The target is the head-tail adaptor protein from Heliorestis.

Target sequence: MGIGRVKTFIDVIELAPLKSGQGVTDHIVASMGAYREELHALSEEGRTSFQLRQIPGVEVKENMVLVCDTGRYRITEIKQKEDMYLEALVERD

Starting binder: QLNIDLKNISLEDFVWKLSYFMVQQLKEAKKLGKEERLKVIKKTFKEMKKYYKEYAKINKKNPEIRKEVKKFIERLEISKRNDINQ

In silico complex, binder last:
Amino acid sequence: MGIGRVKTFIDVIELAPLKSGQGVTDHIVASMGAYREELHALSEEGRTSFQLRQIPGVEVKENMVLVCDTGRYRITEIKQKEDMYLEALVERD
Amino acid sequence: QLNIDLKNISLEDFVWKLSYFMVQQLKEAKKLGKEERLKVIKKTFKEMKKYYKEYAKINKKNPEIRKEVKKFIERLEISKRNDINQ
């Protein structure tokens, strides 16, 4: 099977401090459809890319977490793709 | 405020619209005192769950949609708990 984008659904998560002050918990900010792609290009080998549709009022940022059927990923870089889409480069969390 | 034609919307668009609704409602709820904020949060997630259940009924013959909707309903309970506890 060739390399390609896989259509999936994700939860976008922001880590939030626990009220106890010890540790963090997952706060689901939004859920949406996304495209996931494993990167095999030279400088990005072993990294994963998500393309997702932006939701007005949600700022997707570095260190947020994306959860889908293949696992949990921490965002390391945001690239604006188009007016309504962004690309998030991630690593396994 | 939430007006979706459930018979003519794709799963992808449906999920996006419900997330947009959730985001707008939770943003407005932050402007309220604690008691009213909790009421809005609970109402918002109750309405979202109702829409997911109805969408699943309309698409009951589509196993892919049923599977994804079940996952979203389970996730809504987690999301609701997190927003109430903030």
């Amino acid at each position: 099977m060739g390399i390609g984008r896989v259509k999936t659904f994700i939860d976008v998560i922001e880590l939030a401090p626990l009220k106890s002050g010890q540790g963090v918990t997952d706060h689901i900010v939004a859920s949406m459809g996304a495209y996931r792609e494993e990167l095999h290009a030279l400088s990005e080998e072993g990294r994963t890319s998500f393309q997702l549709r932006q939701i007005p009022g949600v700022e997707v940022k570095e260190n947020m977490v994306l959860v889908c059927d293949t696992g949990r990923y921490r965002i390391t870089e945001i690239k604006q793709k188009e007016d309504m889409y962004l690309e998030a480069l991630v690593e396994r969390d | 405020q939430l007006n979706i034609d459930l018979k003519n919307i794709s799963l992808e668009d449906f999920v996006w619209k419900l997330s947009y609704f959730m985001v707008q409602q939770l943003k407005e709820a932050k402007k309220l005192g604690k008691e009213e904020r909790l009421k809005v949060i609970k109402k918002t997630f109750k309405e979202m769950k109702k829409y997911y259940k109805e969408y699943a009924k309309i698409n009951k013959k589509n196993p892919e949609i049923r599977k994804e909707v079940k996952k979203f309903i389970e996730r809504l309970e987690i999301s609701k708990r997190n927003d109430i506890n903030q």

Every structure here is modelled, and every verdict on binding is a prediction drawn from such a model, not a measurement.

Q: Consider E12Y in the starting binder, the first incumbent. Is it predicted to raise, lower or preserve binding?

A: Lower it sharply. E12, on binder helix 1, forms a salt bridge with target K7, and the mutant has no reliable placement on the target. Trading the negative charge for a bulky neutral ring probably costs that pairing.

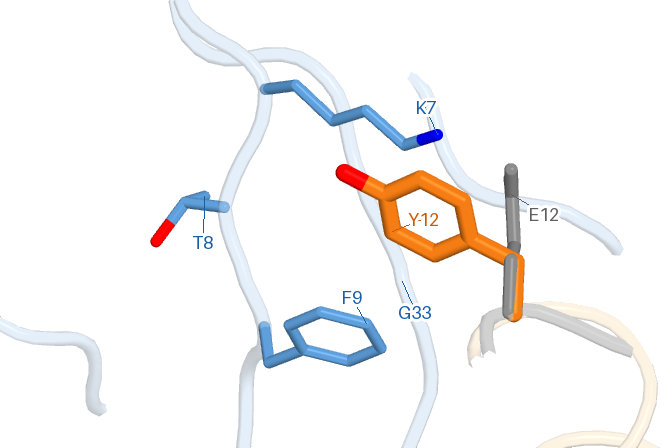
E12Y overlaid on the earlier pose near target K7 and F9, with the old side chain gray, the new one orange and target residues blue. In every panel, a dashed line is a polar contact in that particular model; a bond that most other predictions lack is treated as absent in the text.

Q: Relative to the incumbent, is R75D modelled as a tighter or a looser binder?

A: Far looser. R75, on binder helix 3, rests against target D11 and forms a salt bridge with it. No convincing complex emerges with aspartate, which is shorter and would likely repel D11.

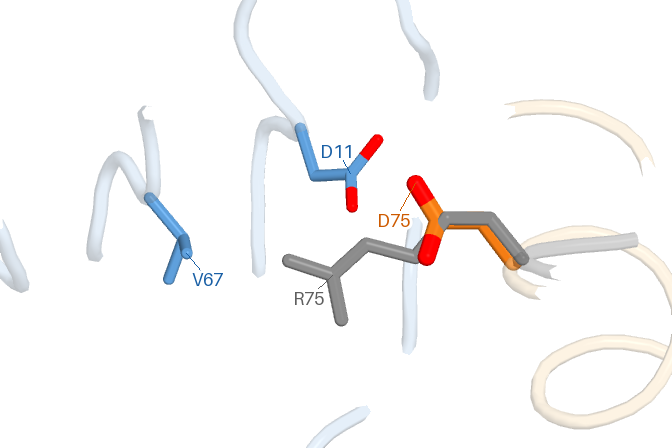
R75D overlaid on the earlier pose beside target D11 and V67.

Q: Is the mutant with V23I and R75Y expected to bind worse?

A: Yes, much worse. Binder V23, on helix 1, sits against target G57 and V58, where isoleucine may be crowded, and tyrosine cannot replace the salt bridge from R75 to target D11. The mutant's placement is uncertain, and either mutation could be responsible.

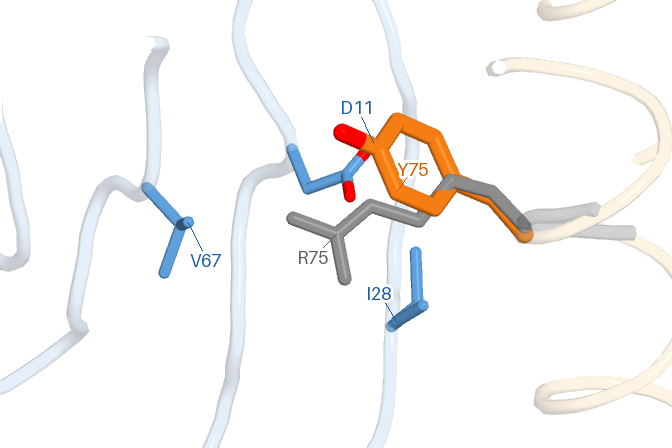
R75Y overlaid on the earlier pose near target D11, I28 and V67.

Q: Does M22R raise, lower or preserve predicted binding?

A: Raises it, and this mutant becomes the incumbent. On binder helix 1, M22 only grazes target V29 and A30, whereas arginine hydrogen-bonds to the backbone of target I28 and V29. A long hydrogen-bond donor seems to suit this strand. Elsewhere, binder N82 gains contact with target H27, and binder N85 loses its backbone hydrogen bond to target K19.

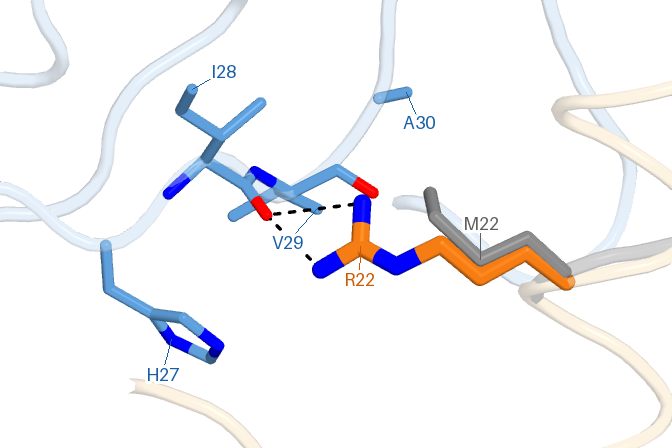
M22R beside target I28, V29 and A30.

Q: Against the new incumbent, do L11Y and E12Q make predicted binding tighter or looser?

A: Much looser. On binder helix 1, L11 lies against target F9, which tyrosine hardly meets. Q12 contacts target G33 but gives up the salt bridge to target K7. The result agrees with E12Y in suggesting that the charge matters, though the poorer packing may contribute.

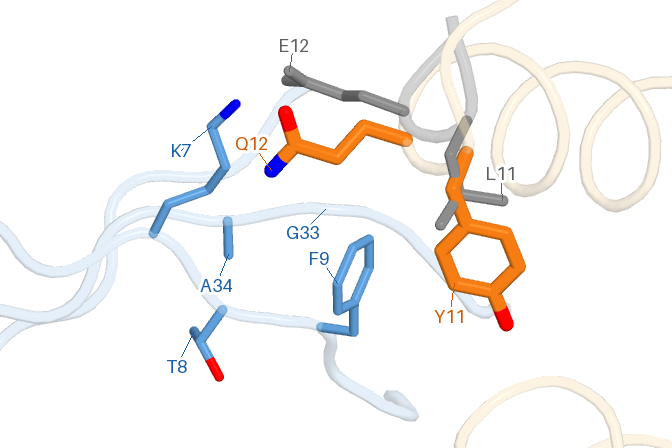
L11Y and E12Q near target K7, F9 and G33.

Q: Should we expect worse binding from N82K with N85W?

A: Yes, far worse. N82, on binder helix 3, contacts target H27 and hydrogen-bonds to the backbone of target D26. Lysine exchanges these for a hydrogen bond to target T25. Binder position 85 only brushes target K19 before and after, and binder R22 loses its bond to target V29. The disruption at 82 is a plausible cause, but it is not isolated.

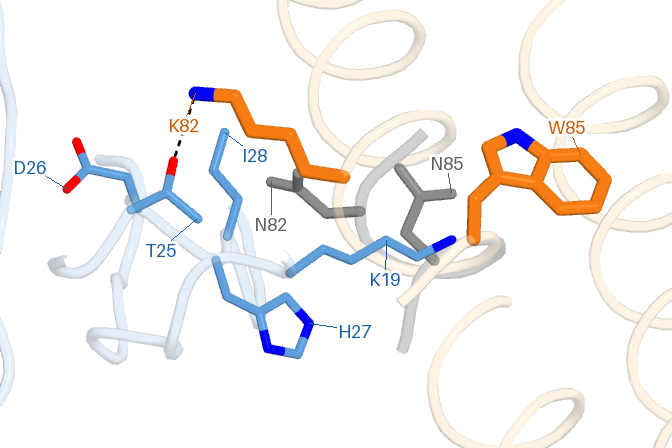
N82K and N85W near target K19, T25, D26 and H27.

Q: Consider R22S. Does predicted binding rise, fall or hold?

A: It falls steeply, and the model cannot place the mutant with confidence. Serine can donate a hydrogen bond, but it is probably too short to reach the backbone of target I28 and V29. It also lacks the bulk that methionine supplies.

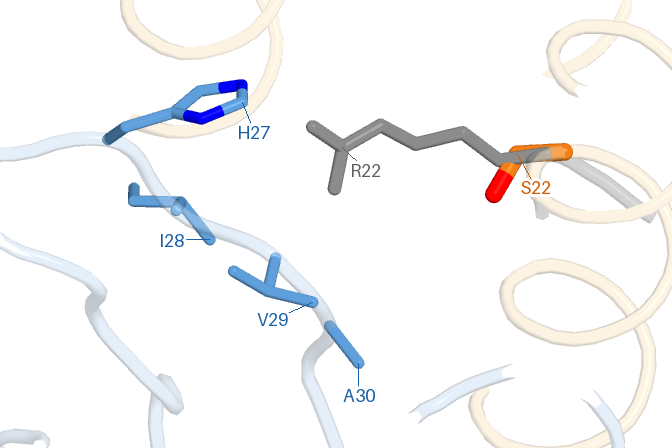
R22S overlaid on the earlier pose beside target I28 and V29.

Q: Compared with the incumbent, is L11F with W16F predicted to bind more tightly or more loosely?

A: Far more loosely. Binder F11 keeps the contact with target F9. W16, on binder helix 1, lies against target R53, I55 and P56 and hydrogen-bonds to the backbone of R53 and Q54. Phenylalanine touches target R53, Q54 and I55 but loses P56 and the hydrogen bonds, while binder Y20 slips off target I55. Tryptophan's larger ring and its NH probably matter, although L11F may share the blame.

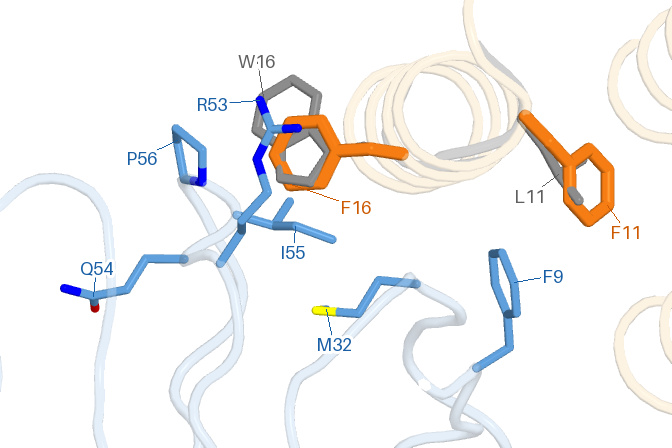
L11F and W16F with target F9, R53, Q54, I55 and P56.

Q: Is S19K predicted to bind the target worse?

A: Yes, by a wide margin. S19, on binder helix 1, hydrogen-bonds to the backbone of target S31. The lysine mutant finds no dependable pose, perhaps because the helix lies too close to the strand to admit a long side chain.

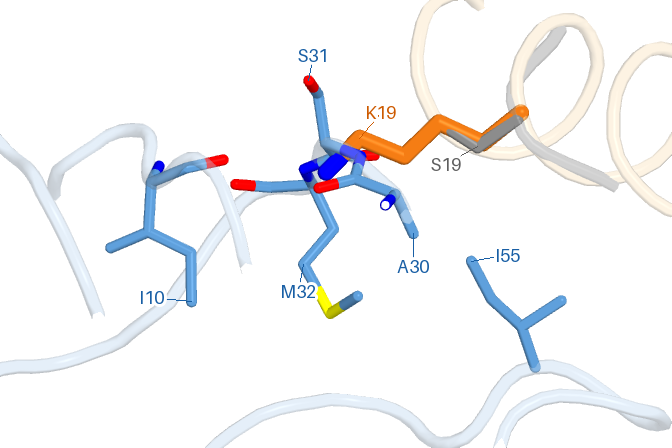
S19K overlaid on the earlier pose near target A30, S31 and M32.

Q: Take R22K. Does it raise, lower or preserve modelled binding?

A: Roughly preserves it, and the incumbent keeps arginine. Lysine retains the hydrogen bond to the backbone of target I28, though not V29. Binder S19 gains contact with target A30, and binder N85 recovers its bond to target K19. Set beside methionine and serine, this suggests that the position rewards a long side chain with a positive, hydrogen-donating tip.

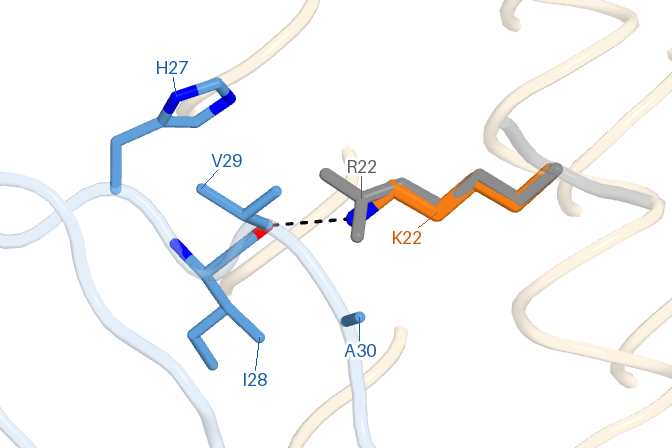
R22K beside target I28, V29 and A30.

Q: Relative to the incumbent, is F72R with S79Q a tighter or a looser binder in the model?

A: Tighter, so both mutations join M22R in the incumbent. On binder helix 3, F72 rests on target F9 and S31. Arginine instead forms a salt bridge with target D11 and a hydrogen bond to S31. Binder Q79 settles against target I28, which serine only skims. Binder I78 also meets I28, binder N82 moves its hydrogen bond from the target backbone at D26 to I28, and binder R75 loses its packing on D11 but keeps the salt bridge. Both charge pairing and better coverage of I28 may help, but neither mutation is tested alone.

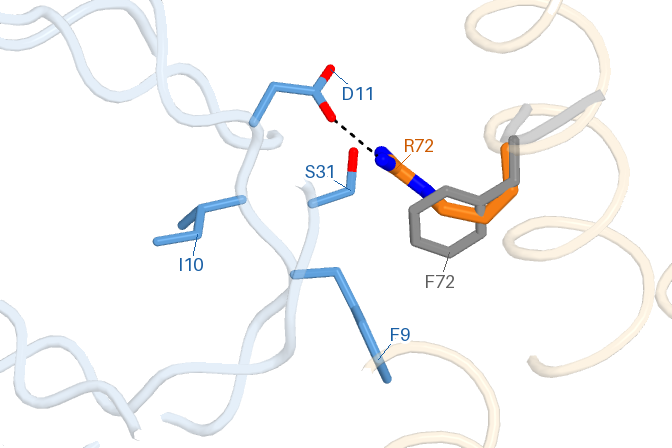
F72R near target F9, D11 and S31.

Q: Is the mutant with N3K and Y51F expected to bind worse?

A: No, about equally, and neither mutation is kept. Position 3 lies in a binder loop and position 51 on helix 2, with no lasting target contact before or after. Binder N82 regains a hydrogen bond to the backbone of target D26, without evident benefit.

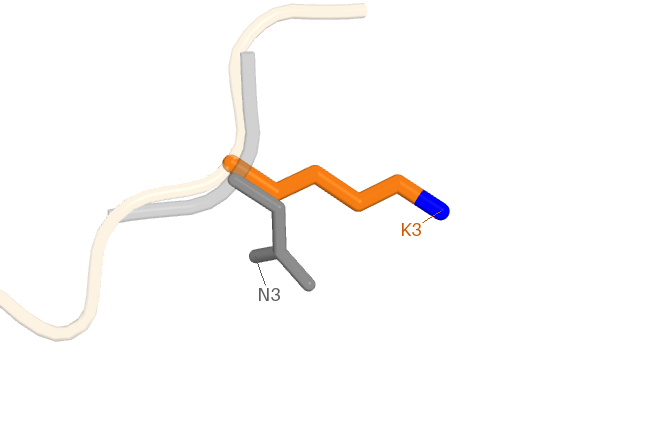
N3K, with no target residue near enough to draw.

Q: Consider N82T with D83S. Do they raise, lower or preserve predicted binding?

A: They lower it. Binder N82 contacts target H27 and bonds to the backbone of target I28, whereas threonine merely skirts that stretch. Next to it, binder D83 has only a faint contact with H27 to lose. Binder R22 and I78 also let go of I28, so a weaker hold on this strand is the likely cause.

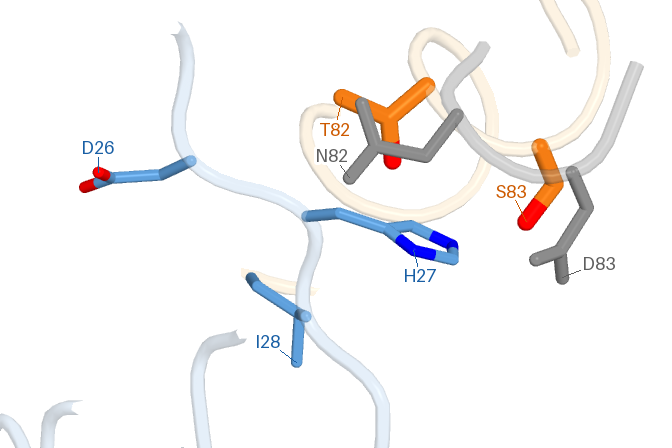
N82T and D83S beside target D26, H27 and I28.

Q: Is K42R predicted to be tighter or looser than the incumbent?

A: Neither; computed affinity is about the same, and lysine stays. This swap on binder helix 2 conserves the charge, and neither side chain steadily touches the target.

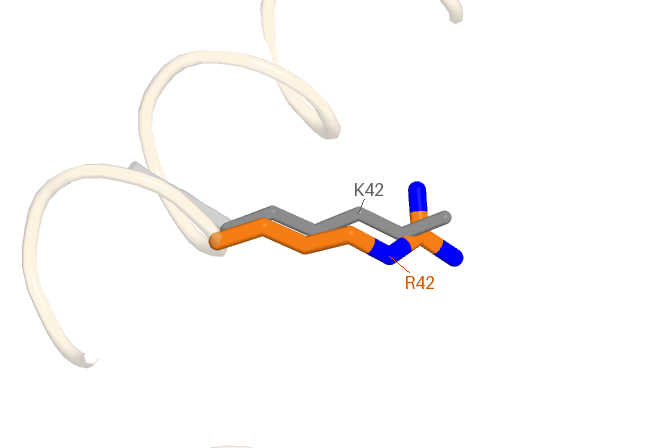
K42R, with no target residue within drawing range.

Q: Are Y20Q and E68S together predicted to worsen binding?

A: Yes, greatly. Y20, on binder helix 1, covers target I55 and P56, while glutamine reaches only I55. E68, on binder helix 3, leans on target F9, which serine scarcely meets. Binder W16, V23 and I78 also lose contact with target Q54, G57 and I28, respectively. The smaller side chains probably leave nonpolar surface uncovered, though their separate effects are unknown.

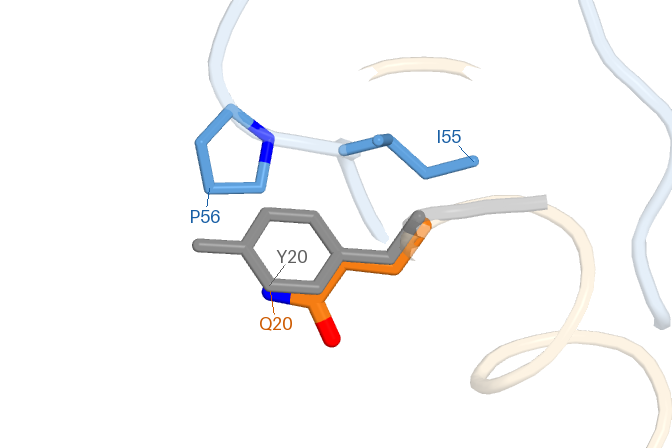
Y20Q beside target I55 and P56.

Q: With S19F and N82K, does modelled binding rise, fall or hold?

A: It falls a long way, and no trustworthy pose remains. The incumbent's S19 and N82 hydrogen-bond to the target backbone at S31 and I28. A phenylalanine side chain cannot make such a bond and may not fit, while lysine may overshoot. Either could explain the loss.

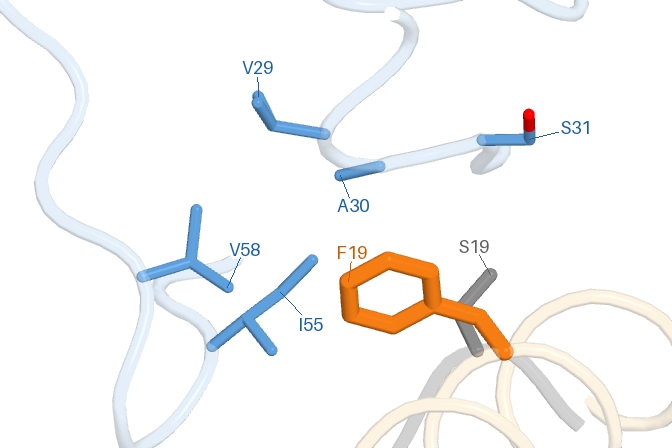
S19F near target A30, S31, I55 and V58.

Q: Next to the incumbent, is W16L with S19H expected to be tighter or looser?

A: Far looser, with no clear docking position. Leucine lacks the broad ring and NH that binder W16 offers target R53 through P56. Histidine, like lysine and phenylalanine, may be too large for the space that binder S19 occupies beside target S31. Their shares cannot be separated.

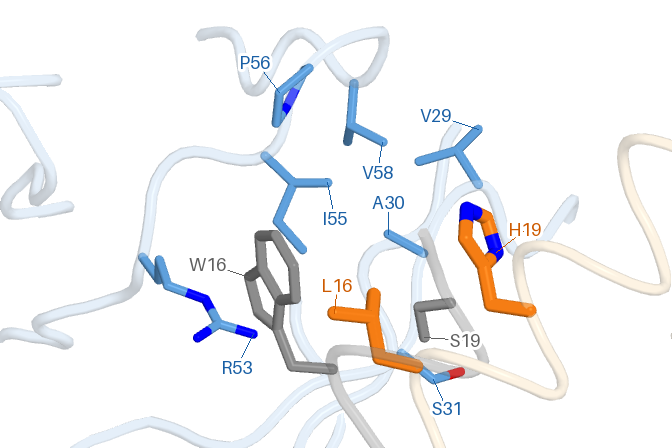
W16L and S19H near target S31, R53, I55 and P56.

Q: Does the model have N82E binding worse?

A: Yes, worse. Glutamate only brushes target D26, giving up asparagine's contact with target H27 and its bond to the backbone of I28. Binder I78 and Q79 come away from I28 too. Asparagine's amide can donate a hydrogen bond and a carboxylate cannot, and the acidic D26 may add repulsion.

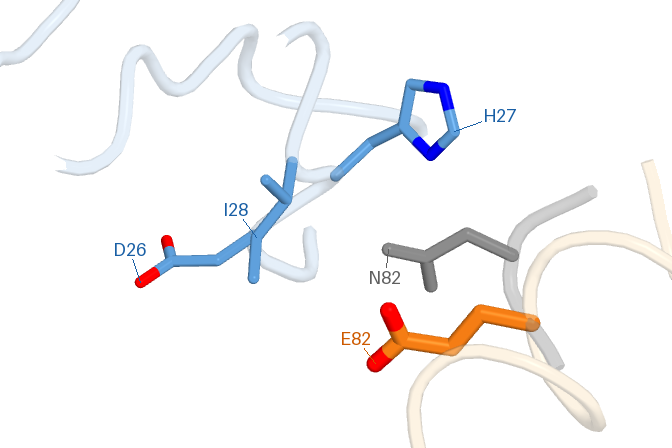
N82E beside target D26, H27 and I28.

Q: Consider Q86V. Is it predicted to raise, lower or preserve binding?

A: Preserve it, more or less, so the incumbent stands. Q86, at the binder's tail, touches and hydrogen-bonds to target H27. Valine loses the bond but touches both H27 and target A16. Binder W16 and S19 gain packing on target M84 and S31. Against that, binder R22, V23 and I78 lose contacts with target V29, G57 and I28, and binder R37 approaches the like-charged target K19. The gains and losses may simply cancel.

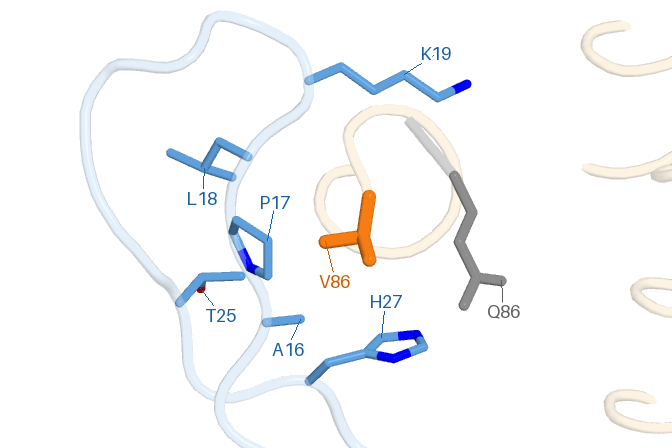
Q86V near target A16, K19 and H27.

The best design carries M22R, F72R and S79Q. Its interface is modelled with confidence, and it is predicted to bind far better than the starting binder.

Final sequence: QLNIDLKNISLEDFVWKLSYFRVQQLKEAKKLGKEERLKVIKKTFKEMKKYYKEYAKINKKNPEIRKEVKKRIERLEIQKRNDINQ

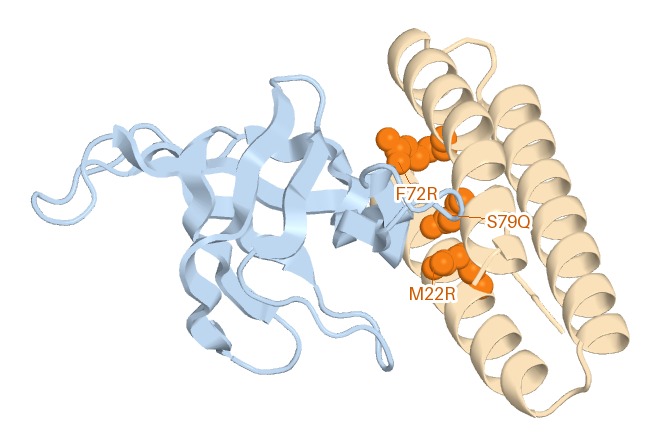
The final complex, with the target pale blue, the binder pale orange and the side chains changed by M22R, F72R and S79Q as orange spheres.

The predictions favor a binder that pairs hydrogen bonds to the target's backbone with packing on the nonpolar surface nearby. On binder helix 1, that means a small serine at 19 against target S31 and a long arginine or lysine at 22 reaching the backbone at target I28. Binder W16, Y20 and V23 cover the target loop around I55 and P56, with W16 also bonding to the backbone. Binder L11 and V15 cover target F9, and an acidic E12 pairs with target K7.

On binder helix 3, they favor E68 against target F9, arginines at 72 and 75 facing target D11, I78 and Q79 against target I28, and asparagine at 82 bonding to that strand's backbone. The preferences at 11, 16, 20, 23, 68, 72 and 79 rest on paired mutations, and those at 15 and 78 on modelled contacts alone.

The predictions argue against removing or reversing the charges at binder positions 12 and 75, adding bulk at 19, shortening 22, shrinking the aromatics at 16 and 20, and replacing the amide at 82. The mutations tried at 3, 42, 51 and 86 leave predicted binding about the same.